Minibinder design against a Spirulina response regulator

A cysteine, set among greasy side chains on a helix, marks this site on a response regulator from Spirulina. Aspartates lie toward the start of that helix, and a largely hydrophobic loop runs alongside.

Target sequence: MKRRILLIDDDADVRSVVKLCLEMSQDWFVQAASSGMEGCAIAAHHPFDAILLDVMMPDLDGIATLERLRQQPQTQTVPVIFLTAKDPTEYEVFQGYDVQGVLSKLIEPLQFAAQVATLLDWPL

Starting binder, 65 residues: PRDDEDEELLERFLRFLERNREARRRNPAFSADVDRRIGELYDLLEEYLRARGAEELAARLARER

Predicted starting complex, target first:
Amino acid sequence: MKRRILLIDDDADVRSVVKLCLEMSQDWFVQAASSGMEGCAIAAHHPFDAILLDVMMPDLDGIATLERLRQQPQTQTVPVIFLTAKDPTEYEVFQGYDVQGVLSKLIEPLQFAAQVATLLDWPL
Amino acid sequence: PRDDEDEELLERFLRFLERNREARRRNPAFSADVDRRIGELYDLLEEYLRARGAEELAARLARER
Repeated sequence: MKRRILLIDDDADVRSVVKLCLEMSQDWFVQAASSGMEGCAIAAHHPFDAILLDVMMPDLDGIATLERLRQQPQTQTVPVIFLTAKDPTEYEVFQGYDVQGVLSKLIEPLQFAAQVATLLDWPL
Repeated sequence: PRDDEDEELLERFLRFLERNREARRRNPAFSADVDRRIGELYDLLEEYLRARGAEELAARLARER
């Protein structure tokens, strides 16, 4: 029952801390990608149970990355959770996208595993 | 190379902590238990570093708390 998570974020500091928090909190495998294009390429060739996707990235941003993921057969139905540096009071801008929720990448890193599990209805 | 990776992780962690502190300042609704949460982040990284055998970096982290 080891979950496989793809973390797509161009910020090396956030990427390192989020991966650490998730893997130390739960028996999950986290593979990280530093861009939307890299993330899509990895996900096309490996199965994942969920994708944590940074919204604000240069080149291919998170919304464009989500659209591309939904066009790929292996990721069409993989749940996606947006990561943002925005304050939770600003999350309504993400309503209507095909994601399971939105998490702050800066405020609650130790709660990431619990928050991910809650959004995806996974047992802890 | 392994020592370089662990040192880089420590530096990224410290930079992240400063950004986290600033983000919480801007949103006081998340300020409850701030000291406990910061302590827990330090505990997590220290545990990780010791598990990897990076004892000097773990000791440095503990001194900087």

The binder's first helix initially lies across target Asp13, Ser16 and Val17, while its second covers target Leu20, Cys21, Met24 and the loop around Pro109. All structures and binding outcomes here are computed, and none has been measured. Each variant is made from the running best and compared with it.

1. With R12H, the binder may well bind the target more avidly. Arg12, on the first helix, hydrogen-bonds to target Ser16 but sits near the like charge of target Arg15. Histidine keeps the packing on target Ala12, Asp13 and Ser16 and hydrogen-bonds to Asp13 instead, probably easing the repulsion. R12H is carried forward.

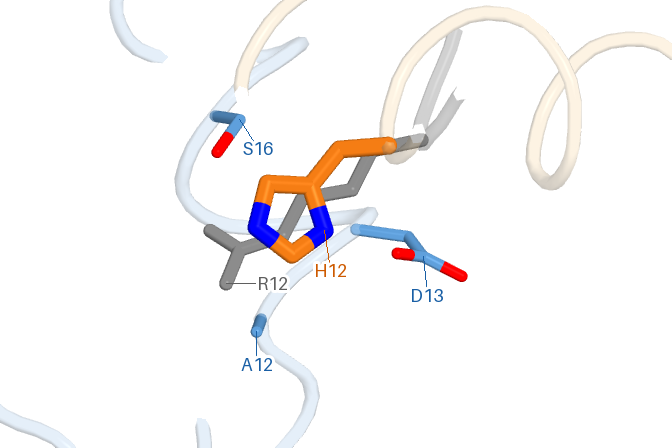
R12H beside target Ala12, Asp13 and Ser16, with the old side chain gray, the new one orange and target residues blue. Dashes in these pictures mark polar contacts in a single prediction; the text goes by what most predictions agree on, which may be fewer bonds.

2. I'd call R37L a predicted loser for binding the target. On the second helix, leucine still rests against target Glu108 and Pro109, but cannot form arginine's salt bridge to Glu108. It gains no contact in exchange, which likely explains the loss. Arg37 stays.

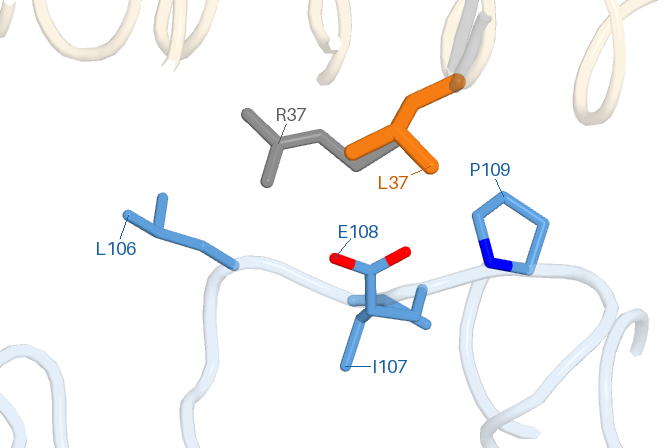
R37L beside target Leu106, Ile107, Glu108 and Pro109.

3. With R15P, modelled binding to the target drops. Binder Arg15 forms a salt bridge with target Asp13, whereas proline makes no steady contact, and binder His12 also loses hold of Asp13. Proline lacks a backbone NH and may distort the first helix. The substitution is dropped.

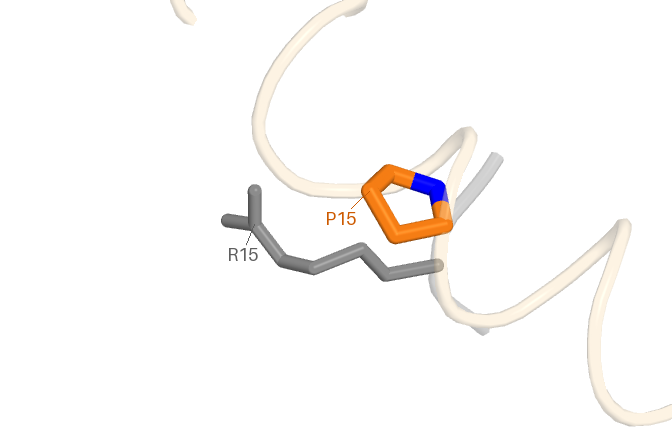
R15P, with the old binder laid onto the new pose and no target residue close enough to draw.

4. F16T, L41V, L44M and L45P are evaluated together, and the computed call is strongly unfavorable. The original side chains form a hydrophobic patch against target residues including Val17, Leu20, Cys21 and Pro109. The variant cannot be placed reliably on the target. Smaller side chains and a proline within the second helix are plausible causes, but none is isolated. All are discarded.

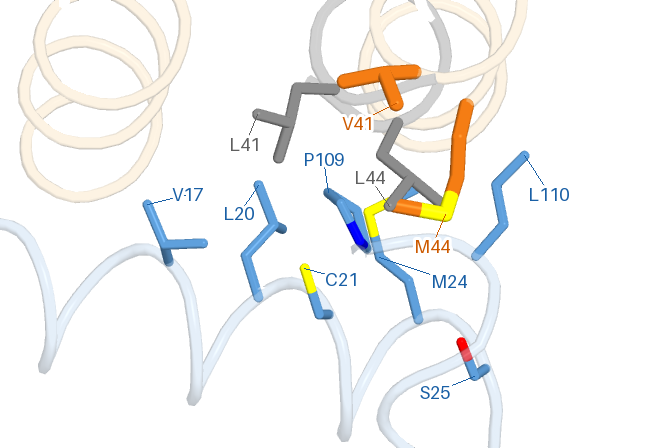
L44M and L41V near target Val17, Leu20, Cys21, Met24, Pro109 and Leu110.

5. Versus the running best, the F30Q variant is predicted to be the stronger binder. Phe30, on the second helix, has by now no steady contact with the target, and glutamine makes none either. The contacts do not explain the gain. F30Q is kept.

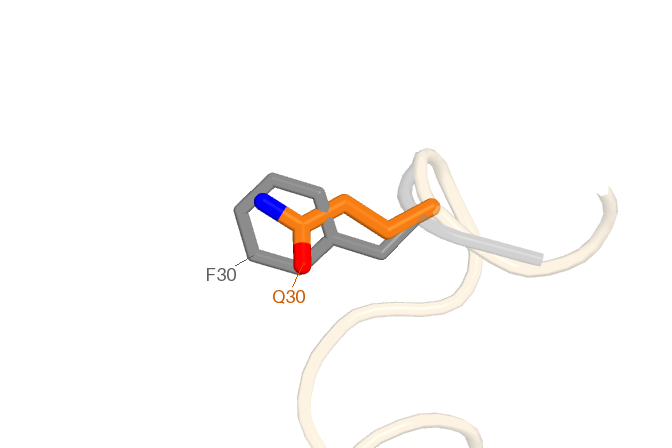
F30Q, with no target residue close enough to draw.

6. With F16Y, the binder is expected to bind more avidly. The ring on the first helix still lies against target Asp13, Val14 and Val17, and the added hydroxyl hydrogen-bonds to the backbone of target Lys105 and Ile107. Tyrosine thus appears to satisfy both the greasy helix face and the loop's polar backbone. It joins the running best.

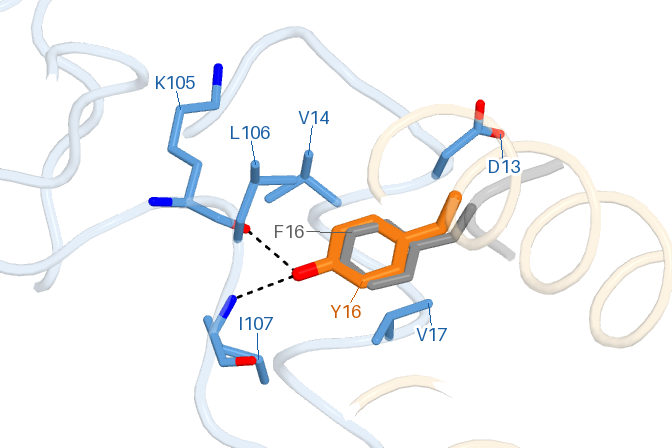
F16Y among target Asp13, Val14, Val17, Lys105, Leu106 and Ile107.

7. I'd call L44T a heavy loser for predicted binding. Leu44, on the second helix, covers target Pro109 and Leu110, while threonine reaches only Leu110. Binder Tyr16, Arg36 and Arg37 also lose contacts with that loop. A short, polar side chain seems a poor fit for this hydrophobic spot, and Leu44 stays.

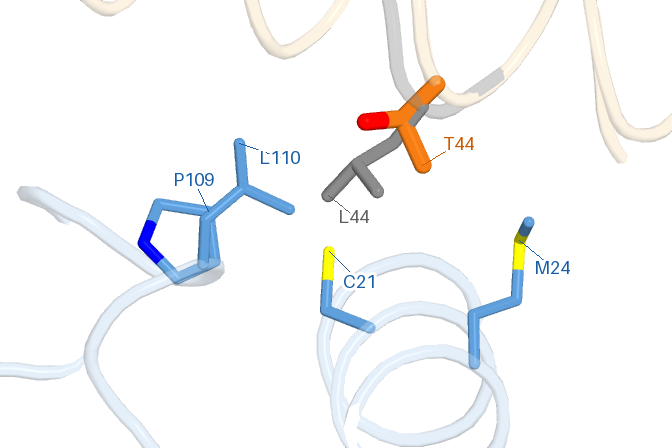
L44T near target Cys21, Met24, Pro109 and Leu110.

8. With A23L, modelled binding holds about steady. Alanine on the first helix only grazes target Leu106, and so does leucine, so the extra bulk appears to add no useful packing. Ala23 stays.

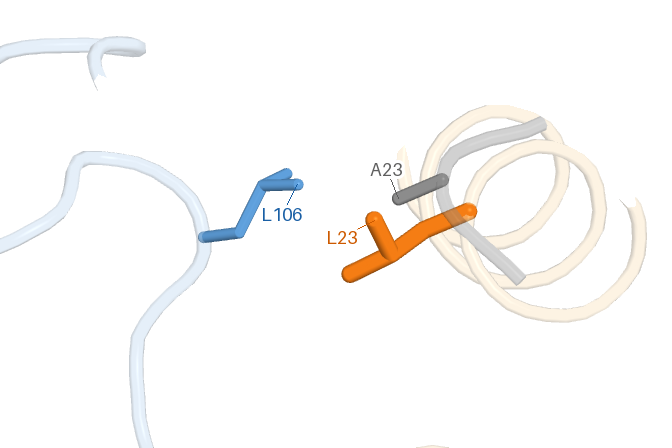
A23L beside target Leu106.

9. R15K, E40Q, L45F and E47L are evaluated together, and the computed call is roughly neutral. Lys15 still touches target Asp13 but lacks the salt bridge. On the second helix, Gln40 removes a like charge near target Glu108, Phe45 sits more fully on target Leu20, and Leu47 keeps the contact with target Met24. Gains and losses may cancel. None is kept.

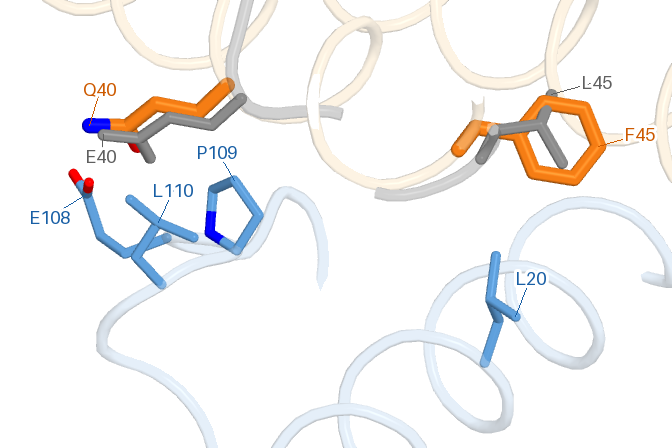
E40Q and L45F near target Leu20, Glu108, Pro109 and Leu110.

10. Versus the running best, the L9F variant is predicted to be a much weaker binder. Leu9, early in the first helix, lies against target Ser16. Phenylalanine also reaches target Leu20, but binder His12 loses its contact with Ser16. The ring may crowd this edge, though the contacts hardly account for so large a drop. Leu9 stays.

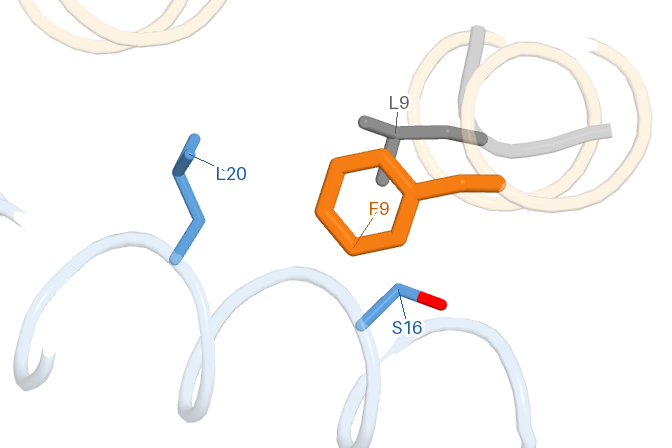
L9F beside target Ser16 and Leu20.

11. With R36Y, R37A, E40D and L44F, the binder is expected to bind far less avidly. These second-helix changes remove the salt bridges from both arginines to target Glu108, and Ala37 merely brushes target Pro109. Asp40 packs much as glutamate does, while Phe44 trades Pro109 for target Cys21. A looser grip on the loop is a likely cause, but no substitution can be singled out. The set is discarded.

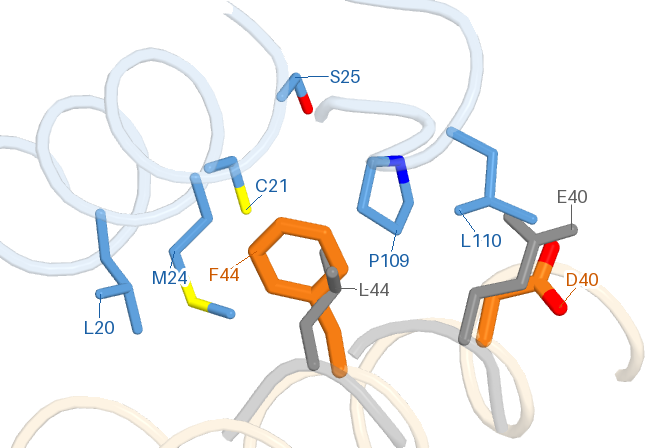
L44F and E40D near target Leu20, Cys21, Met24, Pro109 and Leu110.

12. I'd call R37W a predicted winner for binding the target. Tryptophan gives up the salt bridge to target Glu108, as does binder Arg36, but its broad ring spans target Leu106, Glu108 and Pro109. Binder Asn20 now meets Leu106, and binder Glu40 hydrogen-bonds to the backbone of target Leu110. Unlike leucine in variant 2, tryptophan seems to cover enough of the loop to repay the lost charge. R37W is carried forward.

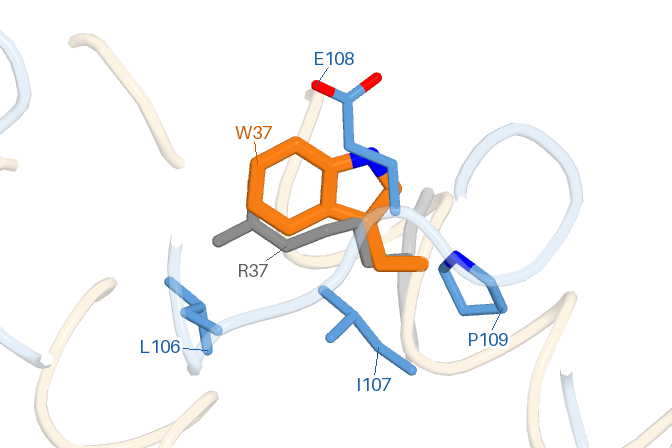
R37W beside target Leu106, Ile107, Glu108 and Pro109.

13. With A23L, now alongside Trp37, modelled binding drops. Ala23 sits against target Leu106 in this background, while leucine only skims it. Binder Asn20 and Trp37 lose Leu106, although binder Tyr16 and Arg19 gain it. Bulk that is tolerated in variant 8 may now disturb the closer packing around Leu106. Ala23 stays.

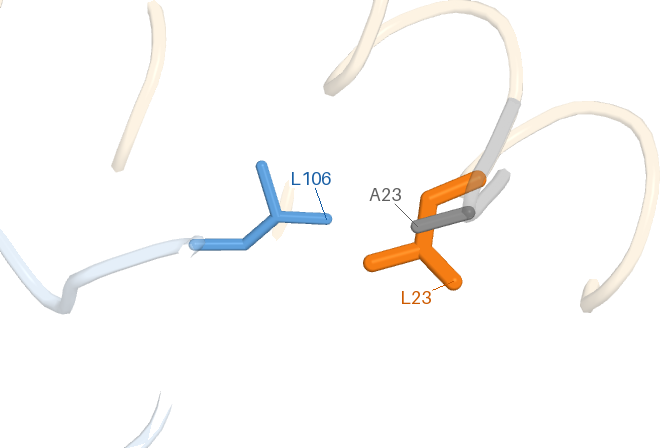
A23L next to target Leu106.

14. F13V, V34I, L45A and Y48H are evaluated together, and the computed call is favorable. Val13, on the first helix, remains at the fringe of the interface. On the second, Ile34 reaches target Leu106, which valine does not, Ala45 largely withdraws from target Leu20, and His48 keeps tyrosine's contacts with target Leu20 and Met24. Binder Tyr16 gains packing on target Ile107, and binder Leu41 on target Val17. Smaller side chains may let the helices settle closer, but the credit cannot be divided. All are kept.

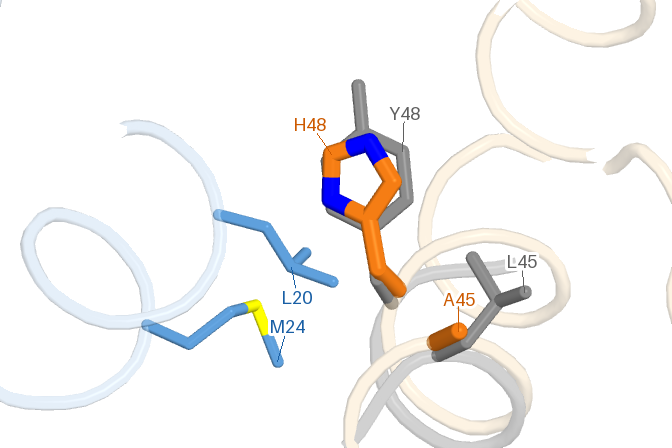
Y48H and L45A beside target Leu20 and Met24.

15. Versus the running best, the variant with Y16F, R19S, W37H and E40I is predicted to be a far weaker binder. Phe16 cannot hydrogen-bond to the target loop's backbone, and Ser19 lacks arginine's salt bridge to target Asp11. His37 falls short of target Leu106, and Ile40 loses the hydrogen bond to target Leu110. The result agrees with variants 6 and 12, though it isolates no single loss. None is kept.

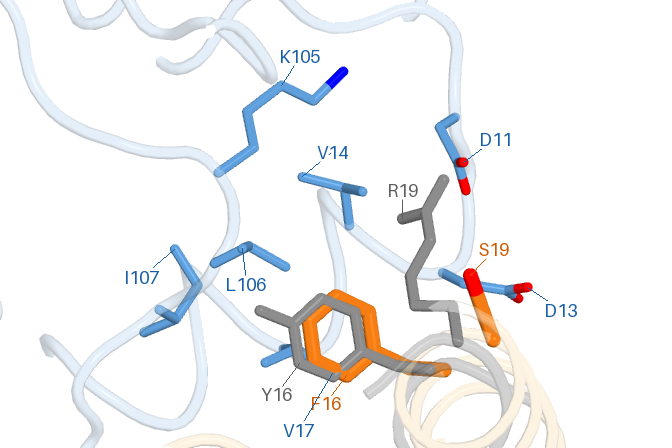
Y16F and R19S near target Asp11, Asp13, Val14, Val17, Lys105 and Ile107.

16. With E56D, the binder is expected to bind much as before. Position 56 is on the third helix, where neither acidic side chain makes steady contact with the target. Glu56 stays.

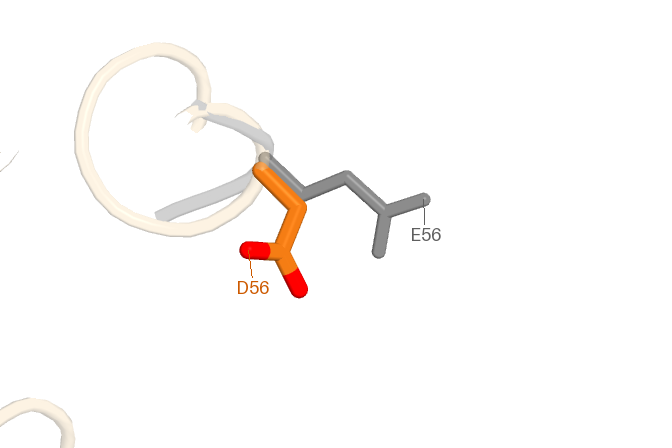
E56D, with no target residue close enough to draw.

The overall best is variant 14, carrying R12H, F13V, F16Y, F30Q, V34I, R37W, L45A and Y48H. It is predicted to bind far better than the starting design, with a confidently modelled interface.

Final binder: PRDDEDEELLEHVLRYLERNREARRRNPAQSADIDRWIGELYDLAEEHLRARGAEELAARLARER

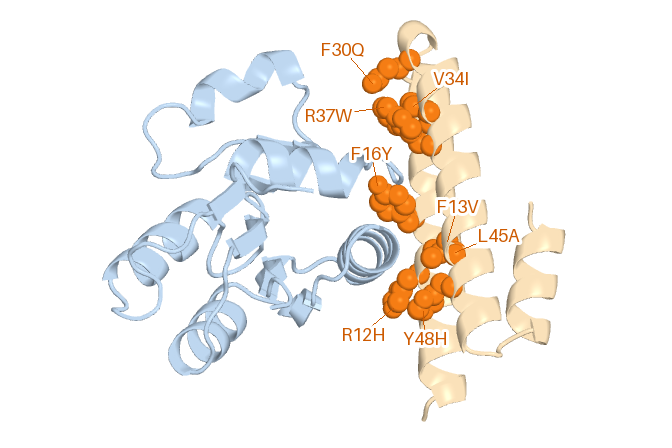
The final complex, with the target pale blue, the binder pale orange and side chains that differ from the start as orange spheres.

The predictions favor a binder that covers the target's hydrophobic helix face and grips the neighboring loop. At binder position 16 they favor tyrosine, which packs on target Val14 and Val17 while hydrogen-bonding to the loop backbone. Position 37 does best with tryptophan across target Leu106 to Pro109, and position 44 with leucine against target Cys21, Pro109 and Leu110. At the acidic end, histidine is preferred to arginine at position 12, and the best design keeps binder Arg15 and Arg19 paired with target Asp13 and Asp11. Binder Ile34, Glu40, Leu41, Glu47 and His48 fill out the interface, though none is tested alone.

The predictions argue against proline in the contacting helices, threonine at 44, leucine at 37, phenylalanine at 9, and leucine at 23 once Trp37 is in place.